Nanobody design against a Clostridiaceae YkoF domain protein

The target is a thiamin/hydroxymethyl pyrimidine-binding YkoF putative domain-containing protein from Clostridiaceae.

Its sequence, which may cover only one domain, is: MHPVPKAPLTSCEITYFPIDAKNYLEDIDKVLEIIKSYPVTVEIGILSTTIQGSSKEIFGLLQEIYHTMDEENCNFTISVMLSNICGCDP

The binder is a 116-residue nanobody (VHH) that starts as: QVQLQESGGGLVQAGGSLRLSCAASGNTYRIVASGWYRQAPGKEREFVAGIFQSNTNYADSVKGRFTISRDNAKNTVYLQMNSLKPEDTAVYYCAALLRGSSDPYWGQGTQVTVSS

The site on the target spans a helix bearing Tyr24, Leu25, Ile28 and several acidic residues, a strand and loop from Ile14 to Lys22, and a stretch from Ile44 to Thr49. Numbering is sequential along each chain and follows no antibody scheme. All structures and binding effects described here are computed, and none has been measured.

With F52I introduced, the binder's predicted affinity for the target falls sharply. In the starting design, the first baseline, Phe52 of CDR2 lies against target Tyr24 and Ile28 and makes a backbone hydrogen bond to Tyr24. The isoleucine design cannot be placed reliably on the target, perhaps because a shorter, branched side chain cannot cover the same surface as a flat ring.

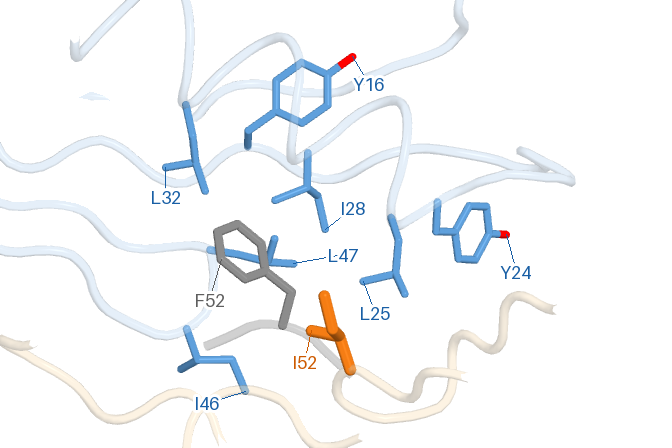
F52I near target Tyr24 and Ile28, with the old side chain gray, the new one orange and target residues blue. In every panel, a dashed line is a polar contact in that particular model; the text follows the consensus of the predictions, so the two can differ.

Introduced into the binder, Q53G/N57L gives a predicted affinity that is severely compromised. In CDR2, Gln53 hydrogen-bonds to target Thr49 and the backbone of Gly45 and Ser48, while resting against Ile46, Leu47 and Ser48. Binder Asn57 bonds to the backbone of target Pro18 and touches Tyr24. Neither new side chain can make such bonds, and no dependable complex emerges, but either replacement could be responsible.

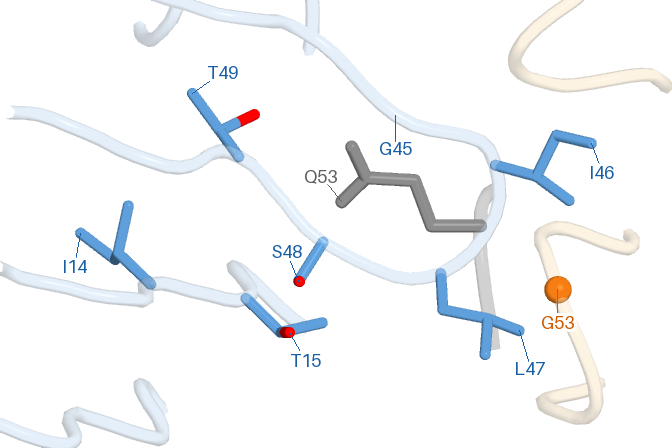
Q53G beside target Gly45 through Thr49.

With Q53M/N57V, the binder is predicted to bind far less tightly. Methionine has roughly the reach of glutamine, yet the binding mode is again unresolved. Length at binder position 53 may be insufficient without the amide, although the valine confounds that reading.

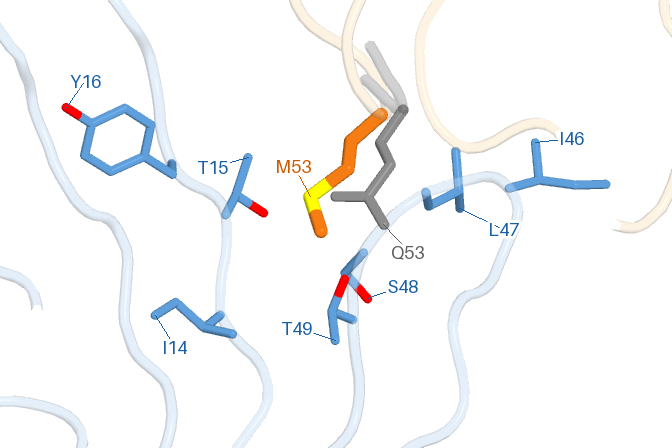
Q53M beside target Ile46 through Thr49.

With S102F introduced, computed affinity drops steeply. Ser102 of CDR3 only grazes target Asp29, and the phenylalanine design has no trustworthy placement. So light a contact explains little, though a large nonpolar ring may suit this acidic part of the helix poorly.

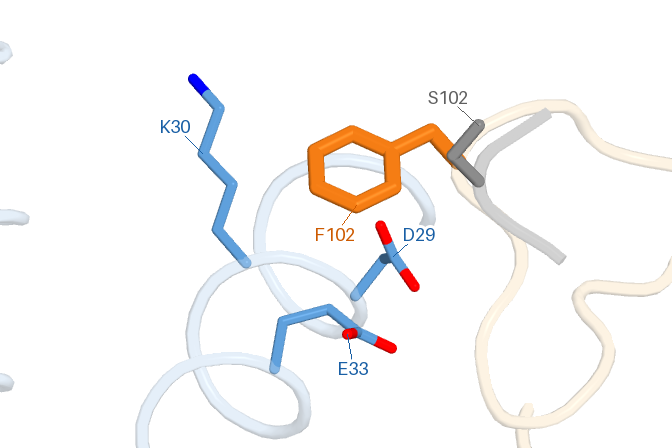
S102F laid onto the baseline pose, near target Asp29, Lys30 and Glu33.

The pair G50A/F52V gives a much weaker predicted affinity. It adds a methyl group at binder Gly50, which just reaches target Tyr24, and removes the Phe52 ring from the same patch. The resulting complex is uncertain, but the outcome fits a preference for the ring at position 52.

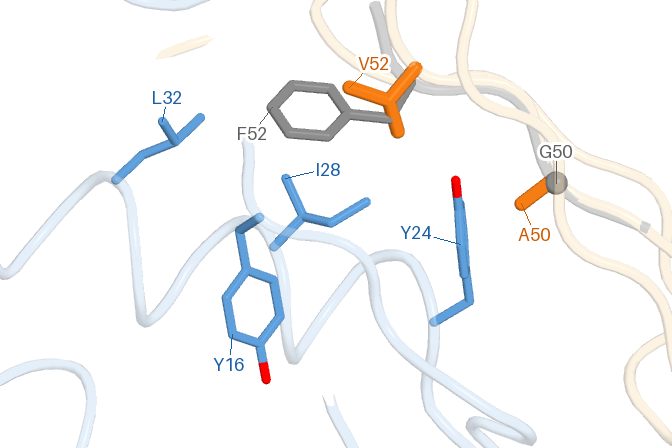
G50A/F52V laid onto the baseline pose, near target Tyr24 and Ile28.

With Q53L alone, the binder is expected to hold the target far less tightly. Leucine offers nonpolar bulk but none of glutamine's hydrogen bonds to target Gly45, Ser48 and Thr49, and no clear binding mode is found. This design isolates position 53 and suggests that its polar contacts matter.

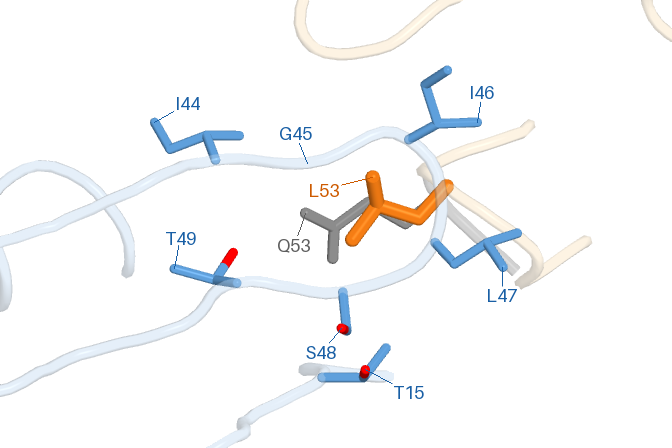
Q53L superimposed on the baseline pose, beside target Ile44 through Thr49.

With F52V/S101D introduced, modelled affinity falls a long way. The binder again loses its ring against target Tyr24 and Ile28, while its Ser101, which brushes target Asp29, becomes an acid that could repel it. Without a reliable structure or either replacement alone, the effects cannot be separated.

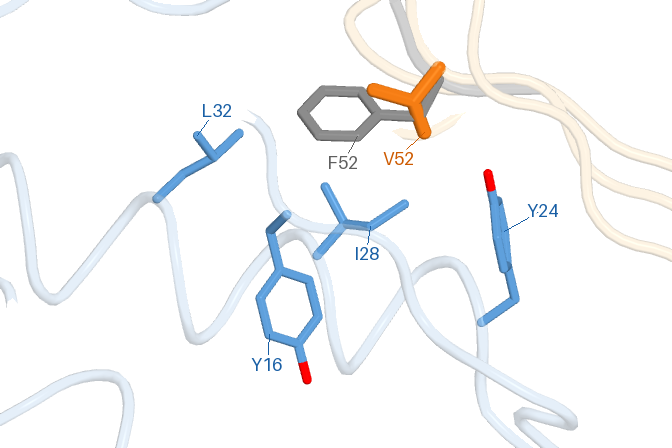
F52V laid onto the baseline pose, near target Tyr16, Tyr24, Ile28 and Leu32.

Introduced into the binder, S102Y greatly reduces predicted affinity. Tyrosine retains a hydroxyl at the position next to target Asp29, yet this design also lacks a convincing placement. The two aromatic replacements together hint that bulk is unwelcome here.

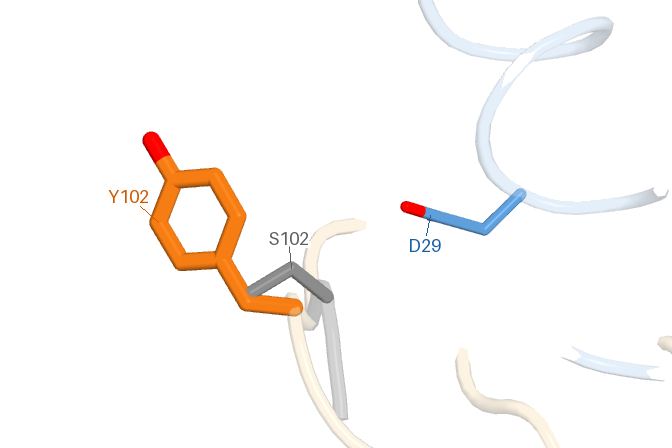
S102Y superimposed on the baseline pose, near target Asp29.

With P104I, the binder is predicted to bind more tightly. Pro104 of CDR3 hardly reaches target Leu25, whereas isoleucine sits against both Leu25 and Glu26. Its side chain extends farther than the proline ring and probably buries more of the helix surface. This design becomes the baseline.

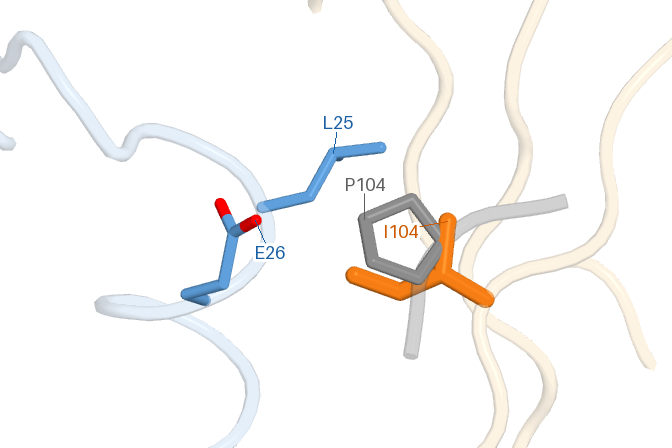
P104I beside target Leu25 and Glu26.

With L97F/S102T introduced, predicted affinity falls sharply. In the new baseline, binder Leu97 rests on target Ile28 and Asp29, and binder Ser102 now hydrogen-bonds to target Asp29 and Glu33. Both replacements add bulk and might crowd the helix, but the new complex is too uncertain to show this.

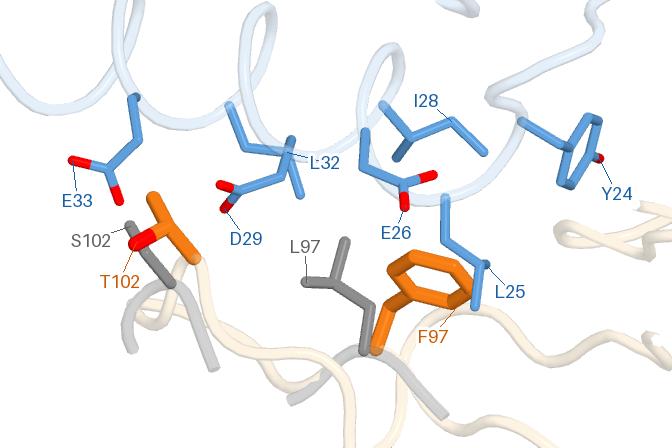
L97F/S102T laid onto the baseline pose, near target Ile28, Asp29 and Glu33.

The pair S54G/N57L gives an improved computed affinity. Binder Leu57 trades asparagine's bond to the backbone of target Pro18 for broader contact with Pro18, Ile19, Ala21 and Tyr24. Binder Ser54 only skims target Thr15, Phe17, Ile46 and Leu47, and glycine keeps just the touch on Ile46. Elsewhere in the binder, Ile51 gains a backbone hydrogen bond to target Tyr24, while Phe52 and Arg99 lose their packing against target Tyr24 and Ile44, respectively.

The leucine's nonpolar fit is a plausible cause, though neither replacement is isolated. Its presence here also points to Q53G as the likelier problem in Q53G/N57L. S54G and N57L join P104I in the baseline.

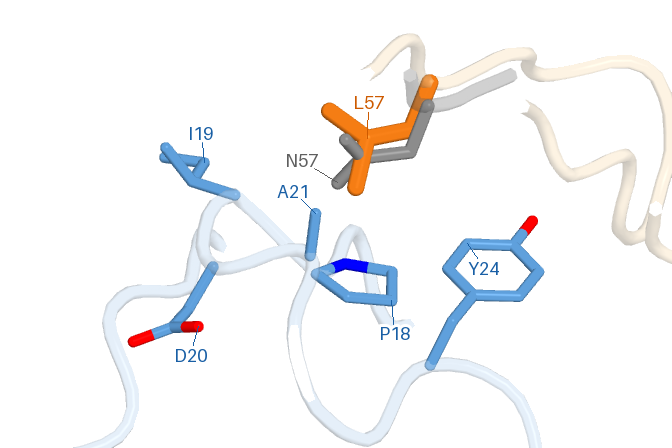
N57L beside target Pro18, Ile19, Ala21 and Tyr24.

With G50N/Q53E, the binder is predicted to bind far less tightly. Glutamate has the shape of binder Gln53, but it is charged and lacks the amide's hydrogen-bond donor, which may break the bonds to target Gly45, Ser48 and Thr49. Asparagine at binder position 50 could also crowd target Tyr24. No dependable complex emerges to distinguish these explanations.

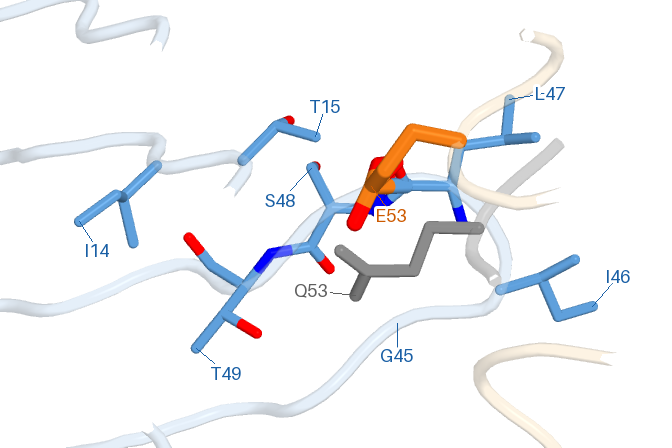
Q53E beside target Gly45 through Thr49.

With L57I introduced, expected affinity falls. Isoleucine keeps contact with target Ile19 and Tyr24 but loses Pro18 and Ala21, and a new contact between binder Leu97 and target Leu25 does not appear to compensate. The two side chains are isomers, so shape seems to matter: leucine branches farther from the backbone and may fit the loop better.

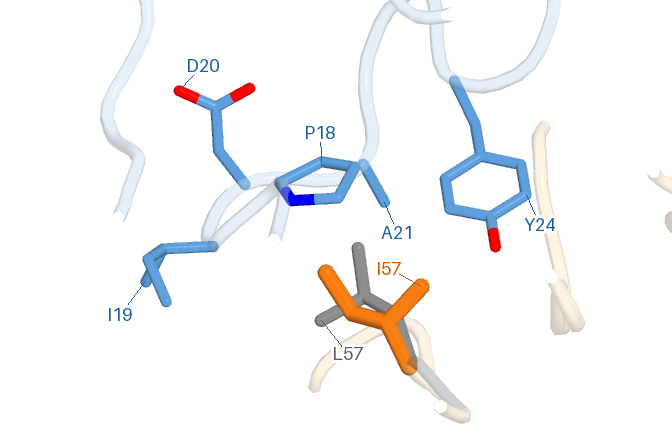
L57I beside target Pro18, Ile19, Ala21 and Tyr24.

Introduced into the binder, R99K gives a predicted affinity that is roughly conserved. In the baseline, Arg99 of CDR3 hydrogen-bonds to the backbone of target Ile44, whereas lysine only brushes that residue. The bond seems to contribute little, at least when a long, positive side chain remains. The baseline keeps arginine.

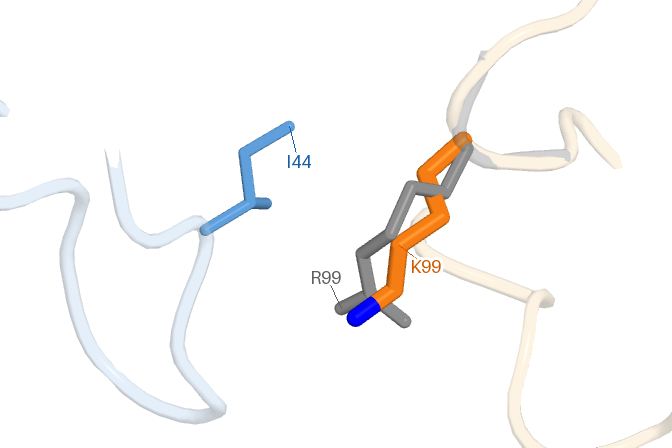
R99K beside target Ile44.

With G50A/I104V, the binder is expected to bind much less tightly. Its shorter Val104 keeps contact with target Leu25 but loses Glu26. Binder Ala50 and Phe52 now press against target Tyr24, and binder Arg99 against target Ile44, but the backbone hydrogen bonds from binder Ile51 and Phe52 to Tyr24 are both gone. The added methyl may nudge that tyrosine out of bonding position, although the valine could share the blame.

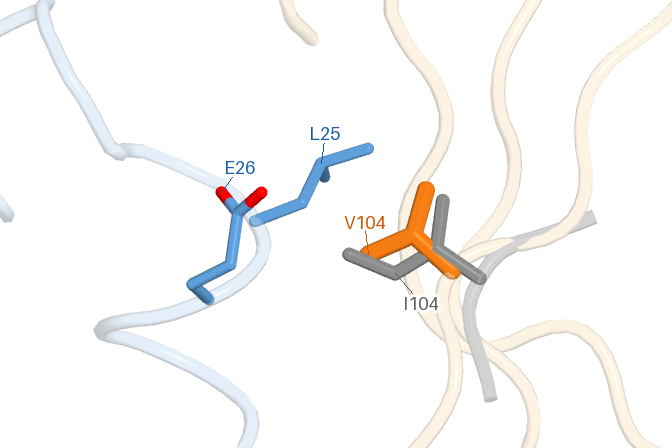
I104V beside target Leu25 and Glu26.

With V32W/G100D introduced, modelled affinity drops steeply. Trp32 of CDR1 lies against target Ile44 as the valine does, and binder Asp100, like the glycine, only grazes target Lys36. Binder Arg99 swaps its bond to the backbone of Ile44 for a backbone hydrogen bond to Lys36. These modest changes do not explain so large a loss.

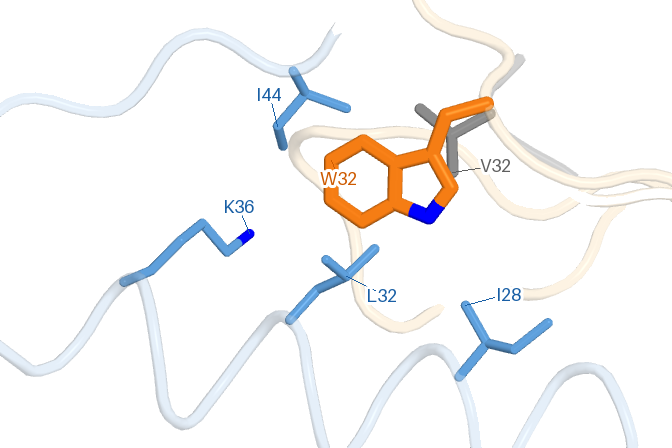
V32W near target Ile28, Leu32, Lys36 and Ile44.

The best design overall is S54G/N57L/P104I, which has a confidently modelled interface and is predicted to bind far better than the starting nanobody.

Its sequence is: QVQLQESGGGLVQAGGSLRLSCAASGNTYRIVASGWYRQAPGKEREFVAGIFQGNTLYADSVKGRFTISRDNAKNTVYLQMNSLKPEDTAVYYCAALLRGSSDIYWGQGTQVTVSS

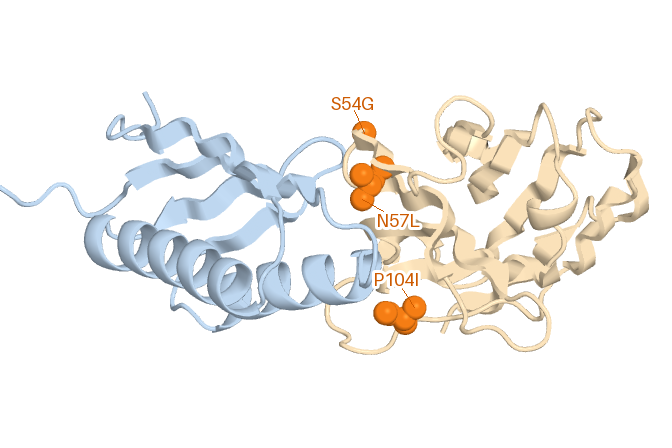
The whole final complex, with the target pale blue, the binder pale orange and the S54G/N57L/P104I replacements as orange spheres.

Against this target, the predictions favor a binder that keeps its CDR2 anchors: an aromatic Phe52 against target Ile28, backbone hydrogen bonds from binder positions 51 and 52 to target Tyr24, and the neutral amide of Gln53 bonded to target Gly45, Ser48 and Thr49. Around them, they favor aliphatic side chains of suitable shape and reach. These are isoleucine at binder position 104, against target Leu25 and Glu26, and leucine rather than isoleucine at 57, against target Pro18, Ile19, Ala21 and Tyr24, with glycine accompanying it at binder position 54. Binder Leu97 stays on the target helix, and position 99 accepts arginine or lysine.

The predictions disfavor smaller branched residues at binder position 52, loss of the amide at 53 and aromatic rings in place of Ser102. Designs that enlarge binder Gly50, Val32 or Leu97, or put an acid at 100 or 101, also fare poorly, but those replacements appear only in pairs, so the case against each is less certain.